Mutations in a minibinder against DNA polymerase IV

The target is the UmuC domain of DNA polymerase IV from Legionella pneumophila subsp. pneumophila.

Target sequence: IIHIDMDCFYAAIEMRDFPELANKPIAVGGDAKRRGVIATCNYAARQFGIRSAMPTAHALKLCRELILRPVRMDVYQKESQYIRSLLTEYTDLIEPLSLDEAYLDVTESTQCQGSATWIAEEIRARIYQARQLTASAGIAPNKSLAKIASDWHKPNGQMVIRPEDVSAFVLDLPVRKLFGVG

Starting binder sequence: ERFRDRIERRLDRMNPVQQKLFSFFVLFLMAVRNREFGFALLTFRLFERMERRIRTRGERDMYDRFLPRMRRVMRRHPREFARARRRAAAQ

Predicted complex (target, then binder):
């Protein structure tokens, strides 16, 4: 199983489309005066403690220079459709979870010599080359572990959990890593 | 976010044994939700083994609260867990 997760999806698209924002703390979300919440933010904003689902008003108190971007859902949906069409080249067994993440079952795939690790690397490279967006991946024997693994080397990284390593990985897994996959 | 902050504060108050009990319980529920019953069985067995590490009342309370919940879930999926047990025994 491969879990593909786009890095800061909405914020990454905003930084791609508006390059002057790339080095600034930004968030995509609703207006503070309308009781809006943060949908996503870039890593510069995360350093101030800003997180998804946080009230926009609270985020502005944490970072006075935070640039708030309106949600451009039609753009994000188009990017998601492109990414999903790319995934179909590798398997028919795709479970989309949201606009920015999906599971792929590549057990029967012959691409990349049957290597799920190589398939995940190729997918991430192709997404970057075609759309200038980065993604992270987790490769594991099951969906639960693949999702946890995709967060392990985020952003723009991947991790593999081999079947023989499952018990040791689960035994030593810090509980806080379970909230990072939510 | 208040919800995330509250959970993180609860985690900070939990000792290492409580944290592992909680981790295995959450992993068990995730595995069942994904219909990954072999993995669910693994996490359940790791949870049960933690009983030998229990030293405090708080640890005992958490163990006694979560164990029956996991067993109830397992009884709702009897064929799936029976298959998982057979596969584990063959290895």
């Amino acid at each position: 199983i491969i879990h593909i997760d786009m890095d800061c999806f909405y914020a990454a698209i905003e930084m791609r489309d508006f390059p002057e924002l790339a080095n600034k703390p930004i968030a995509v979300g609703g207006d503070a005066k309308r009781r809006g919440v943060i949908a996503t933010c870039n890593y510069a904003a995360r350093q101030f403690g800003i997180r998804s689902a946080m009230p926009t008003a609270h985020a502005l108190k944490l970072c006075r220079e935070l640039i708030l971007r309106p949600v451009r859902m039609d753009v994000y949906q188009k990017e998601s459709q492109y990414i999903r069409s790319l995934l179909t080249e590798y398997t028919d067994l795709i479970e989309p979870l949201s606009l920015d993440e999906a599971y792929l079952d590549v057990t029967e795939s012959t691409q990349c010599q049957g290597s799920a690790t190589w398939i995940a690397e190729e997918i991430r490279a192709r997404i970057y080359q075609a759309r200038q967006l980065t993604a992270s991946a987790g490769i594991a024997p099951n969906k639960s572990l693949a999702k946890i693994a995709s967060d392990w080397h985020k952003p723009n990284g991947q991790m593999v959990i081999r079947p023989e390593d499952v018990s040791a990985f689960v035994l030593d897994l810090p509980v806080r890593k379970l909230f990072g996959v939510g | 976010e208040r919800f995330r902050d509250r959970i993180e504060r609860r985690l900070d108050r939990m000792n290492p044994v409580q944290q592992k009990l909680f981790s295995f319980f959450v992993l068990f529920l995730m595995a069942v939700r994904n219909r990954e019953f072999g993995f669910a069985l693994l996490t359940f067995r790791l949870f049960e083994r933690m009983e030998r590490r229990i030293r405090t009342r708080g640890e005992r309370d958490m163990y006694d609260r979560f164990l029956p919940r996991m067993r109830r879930v397992m009884r709702r999926h009897p064929r799936e867990f029976a298959r998982a047990r057979r596969r584990a025994a063959a290895q």

Every structure and every effect on binding described here comes from computational prediction, and none has been measured.

Problem: Binder Leu46, in helix 3, rests against target Val170. What does Leu46Phe do?

Solution: Leu46Phe is predicted to boost binding. The ring keeps the contact with target Val170 and also reaches Ser167 and Leu171, so it probably covers this largely hydrophobic helical surface more fully. The variant becomes the parent sequence, the reference for the next comparison.

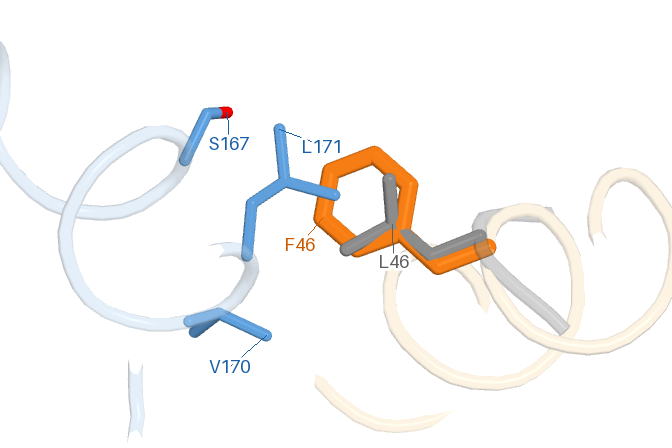
Leu46Phe is shown near target Ser167, Val170 and Leu171, with the old side chain gray, the new one orange and target residues blue. Only one of the repeated predictions is pictured each time, with dashes for its possible hydrogen bonds; the text follows the consensus of the predictions, so the two can differ.

Problem: How does Phe39Asn, also in binder helix 3, affect the design?

Solution: Phe39Asn is computed to be strongly unfavorable. Phenylalanine lies against target Asn142, Ser144, Leu145 and Val170, whereas the asparagine variant cannot be placed reliably on the target. A small polar amide presumably cannot replace so much nonpolar surface. The parent sequence keeps Phe39.

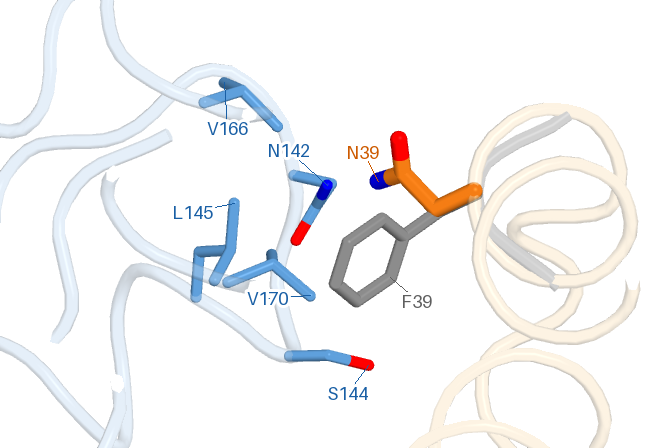
Phe39Asn is overlaid on the earlier design's pose, beside target Asn142, Ser144, Leu145, Val166 and Val170.

Problem: Arg2 sits in a loop at the binder's N-terminus. What follows from Arg2Thr?

Solution: The mutation is computed to be favorable. Arginine has no consistent partner, and threonine only grazes target Met54, while binder Leu11 gains a contact with target Arg176. The benefit may be indirect, since threonine's own contact explains little. Thr2 joins Phe46 in the parent sequence.

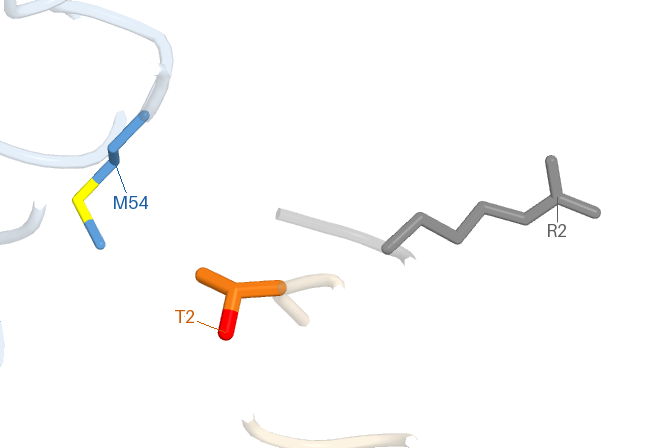
Arg2Thr appears near target Met54, with the old binder superimposed on the new pose.

Problem: Phe24Tyr adds a hydroxyl to a ring in binder helix 2. What is the effect?

Solution: Phe24Tyr is predicted to diminish binding and is set aside. Both rings meet target Val170, and tyrosine adds a hydrogen bond to the backbone of target Leu171. That bond may not repay the cost of stripping water from the hydroxyl.

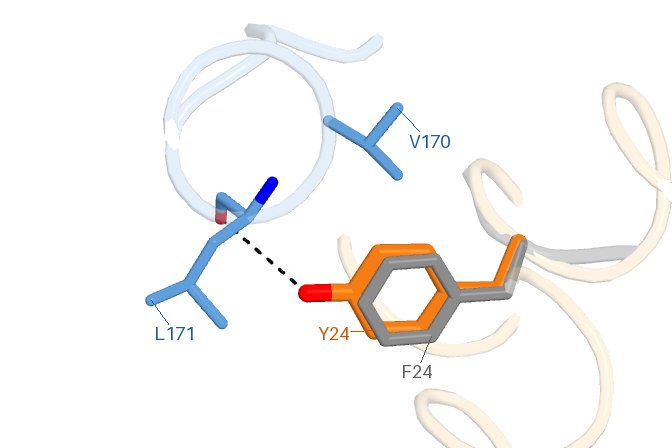
Phe24Tyr is drawn with target Val170 and Leu171.

Problem: How does the binder fare with Phe39Leu, which keeps that position hydrophobic?

Solution: This variant is computed to be unfavorable, so Phe39 stays. Leucine still meets target Leu145 but loses Asn142, Ser144, Val166 and Val170. Other contacts shift without making up the loss, including a new hydrogen bond from binder Ser23 to the target Leu173 backbone. Together with the larger drop for asparagine, this suggests that both hydrophobicity and ring size matter.

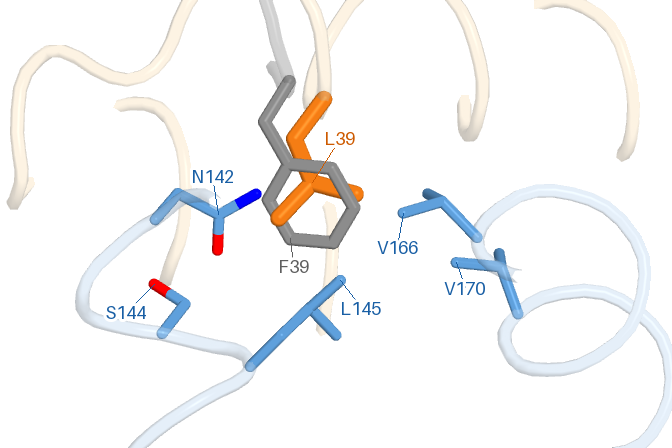
Phe39Leu is shown among target Asn142, Ser144, Leu145, Val166 and Val170.

Problem: Binder Ala31 lies in helix 2. What happens with Ala31Asn?

Solution: Ala31Asn is predicted to diminish binding sharply. Alanine makes only glancing contact with target Ser144, yet asparagine leaves no dependable bound arrangement. The amide may be hard to accommodate here, and asparagine also suits helices less well. The parent sequence is unchanged.

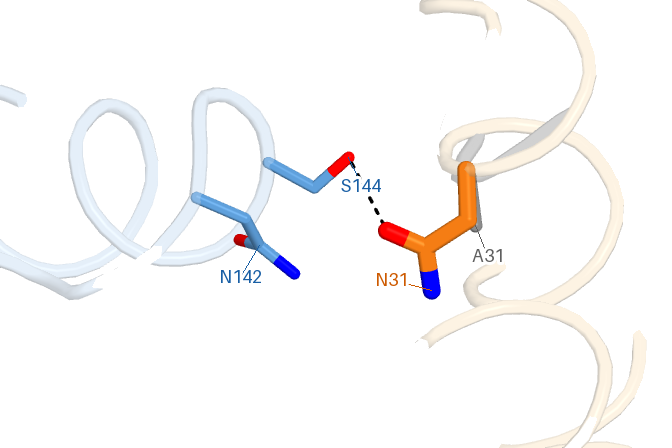
Ala31Asn is drawn beside target Asn142 and Ser144.

Problem: Phe24Leu exchanges a binder ring for a branched aliphatic chain. How does it compare?

Solution: The exchange is computed to be unfavorable, and Phe24 remains. Leucine only brushes target Val170, where the ring sits snugly, although binder Lys20 gains a hydrogen bond to the target Leu173 backbone. Considering tyrosine too, the site seems to prefer a large, wholly nonpolar ring.

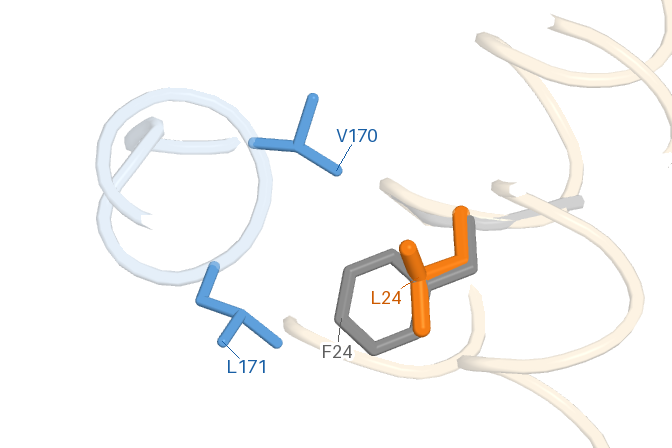
Phe24Leu appears next to target Val170 and Leu171.

Problem: What results when Ala31His places an imidazole in binder helix 2?

Solution: Ala31His is predicted to diminish binding and is not kept. Alanine lightly touches target Ser144, and histidine skims Asn142 and Leu145 as well. Among other shifts, binder Met30 gains a backbone hydrogen bond to target Ser144, but binder Phe39 loses target Ser144 and Leu145. Histidine may be crowding that ring out of place.

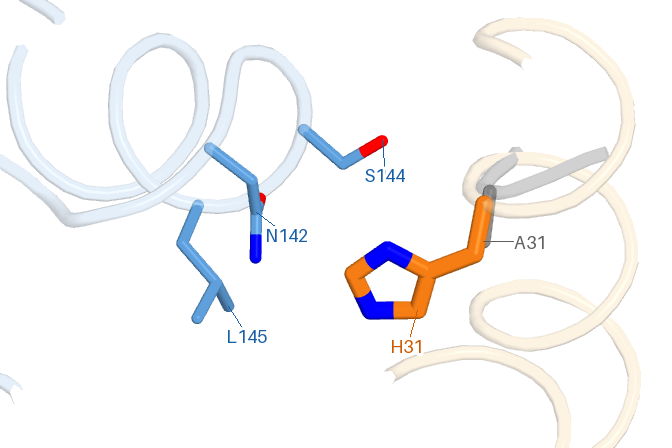
Ala31His is shown with target Asn142, Ser144 and Leu145.

Problem: Met30Leu swaps hydrophobic residues in binder helix 2. What is the outcome?

Solution: The swap is computed to be unfavorable. Methionine reaches target Ser144 and Ile148, while leucine retains only Ser144. The longer, flexible chain probably follows this target helix better, and it stays in the parent sequence.

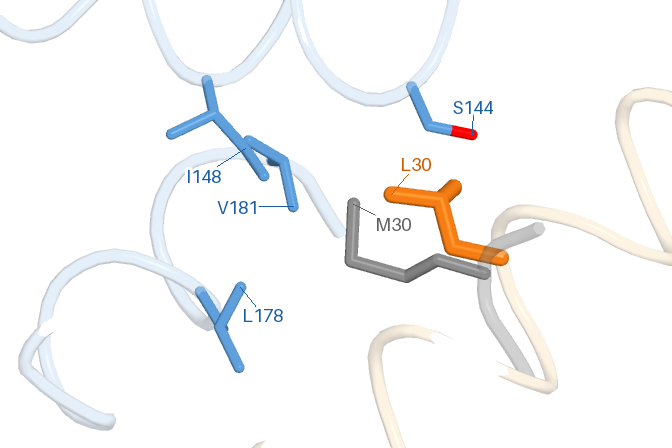
Met30Leu is drawn among target Ser144, Ile148, Leu178 and Val181.

Problem: Val26Ser puts a small polar residue in binder helix 2. How does the design respond?

Solution: Val26Ser is predicted to boost binding. Valine contacts target Leu178, whereas serine lies against target Phe179. Removing the branched side chain may let the helix settle more comfortably, though the contacts alone do not establish why. Ser26 is carried forward with Thr2 and Phe46.

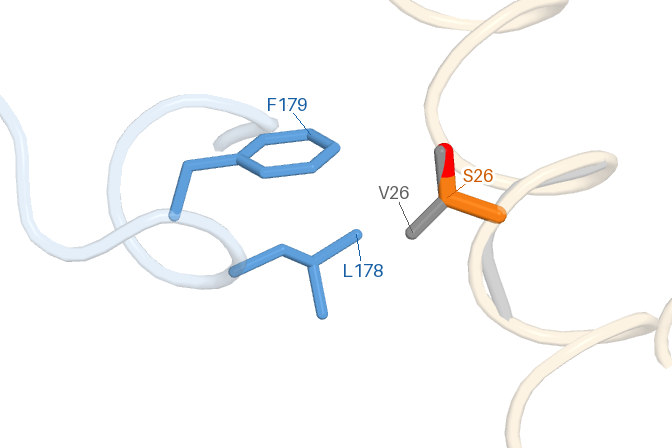
Val26Ser appears beside target Leu178 and Phe179.

Problem: What does Phe22Leu, earlier in the same binder helix, change?

Solution: Phe22Leu is computed to be roughly neutral. Leucine meets target Val175 and Phe179 just as phenylalanine does, suggesting that nonpolar contact here does not require a ring. The parent sequence retains Phe22.

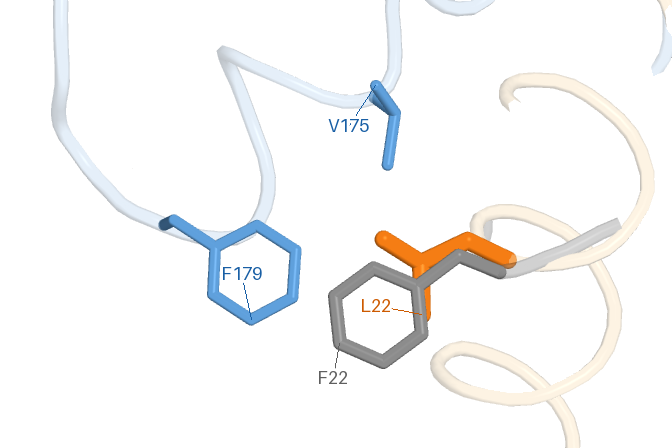
Phe22Leu is shown against target Val175 and Phe179.

Problem: Leu27Glu brings a negative charge into binder helix 2. What is its effect?

Solution: The mutation is computed to be highly unfavorable and is dropped. Leucine nestles against target Leu173 and Leu178, while the glutamate variant yields no trustworthy model of the complex. Burying a carboxylate among these leucines would probably be costly.

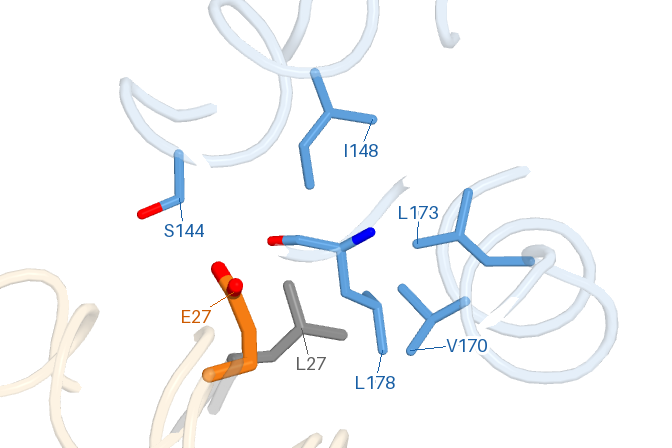
Leu27Glu is drawn with target Ser144, Ile148, Val170, Leu173 and Leu178.

Problem: How does a binder carrying Ala31Arg compare with the parent sequence?

Solution: Ala31Arg is predicted to diminish binding greatly, so Ala31 stays. Alanine sits just within reach of target Ser144; with arginine, the binder's placement becomes uncertain. All the replacements tried here are larger and more polar, which suggests a confined space. Size alone cannot explain their order, since histidine does less harm than asparagine.

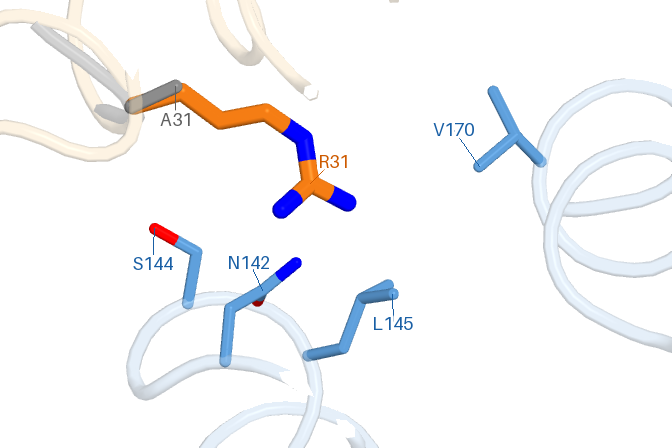
Ala31Arg is overlaid on the earlier design's pose, near target Asn142, Ser144, Leu145 and Val170.

Problem: Binder Leu11 belongs to helix 1. What comes of Leu11Arg?

Solution: This variant is computed to be unfavorable and is not adopted. Leucine leans on target Val175 and Arg176, whereas arginine finds no lasting contact. Binder Asp12 also loses its salt bridge to target Arg176, and binder Ser23 parts from target Val175. Lost nonpolar contact and repulsion from target Arg176 could both contribute.

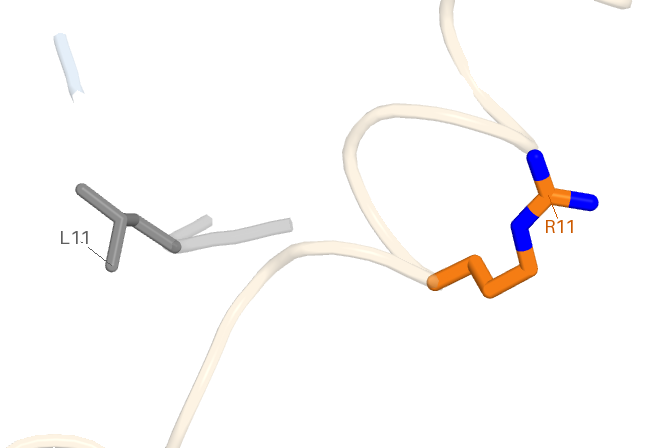
Leu11Arg is shown with the old binder superimposed on the new pose and no target residue near enough to draw.

Problem: Phe22Tyr keeps the binder's ring and adds a hydroxyl. How does it fare?

Solution: Phe22Tyr is predicted to diminish binding, leaving the parent sequence as it is. Either ring contacts target Val175 and Phe179, but the salt bridge between binder Asp12 and target Arg176 disappears. Since leucine is tolerated, the added polarity or length may be disturbing the neighboring interface.

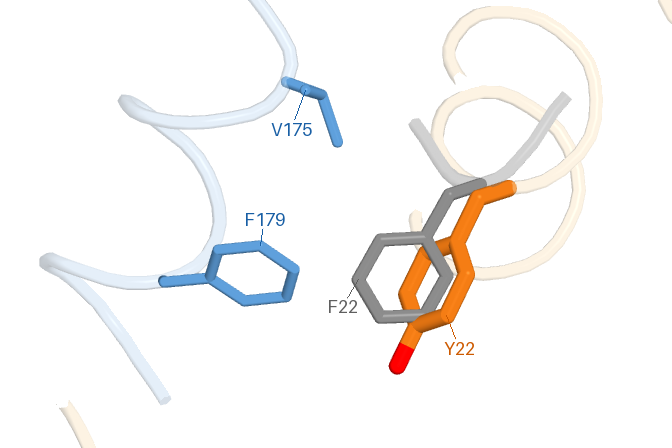
Phe22Tyr appears with target Val175 and Phe179.

Problem: Ser26Ala removes a hydroxyl from binder helix 2. What happens?

Solution: Ser26Ala is computed to be unfavorable, and Ser26 is retained. Serine rests on target Phe179, while alanine makes only faint contact with target Leu178 and Phe179. Serine outranks both valine and alanine, perhaps because its intermediate size fits best; no hydrogen bond to the target accounts for the preference.

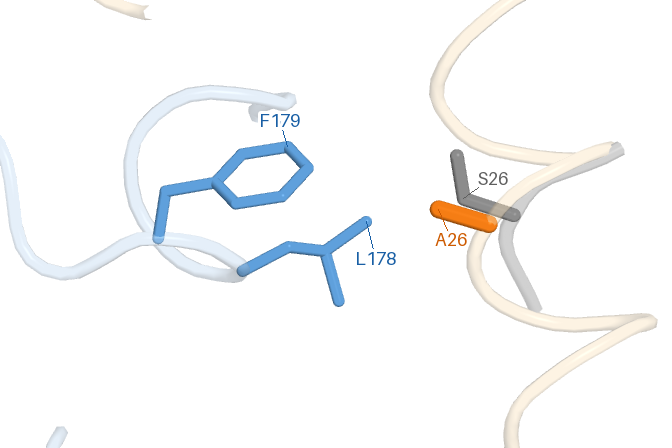
Ser26Ala is drawn beside target Leu178 and Phe179.

The best design overall is Arg2Thr + Val26Ser + Leu46Phe. Together these mutations are predicted to boost binding greatly over the start, and the interface is modelled with confidence.

Final binder sequence: ETFRDRIERRLDRMNPVQQKLFSFFSLFLMAVRNREFGFALLTFRFFERMERRIRTRGERDMYDRFLPRMRRVMRRHPREFARARRRAAAQ

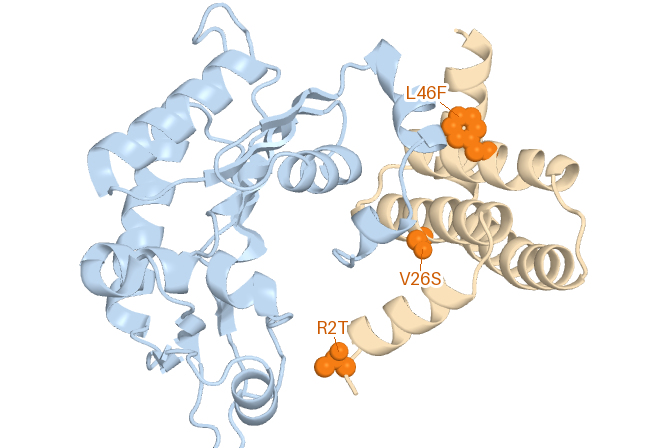
The final complex shows the target in pale blue and the binder in pale orange, with the Arg2Thr + Val26Ser + Leu46Phe side chains as orange spheres.

The predictions favor a binder whose hydrophobic face covers target Leu145, Val170, Leu171, Leu173, Val175, Leu178 and Phe179. On the binder, they favor phenylalanine at positions 24, 39 and 46, leucine at 11 and 27, methionine at 30, and either phenylalanine or leucine at 22. Small residues do best at 31 (alanine) and 26 (serine), and threonine is preferred to arginine at 2. Modelled polar contacts, untested by mutation, link binder Asp12 to target Arg176 and binder Asn34 and Glu36 to target Ser144.

The changes to avoid most, by these predictions, are asparagine at binder position 39, glutamate at 27, and asparagine or arginine at 31. Smaller computed penalties attend histidine at 31, arginine at 11, tyrosine at 22 or 24, valine or alanine at 26, and leucine at 24, 30, 39 or 46.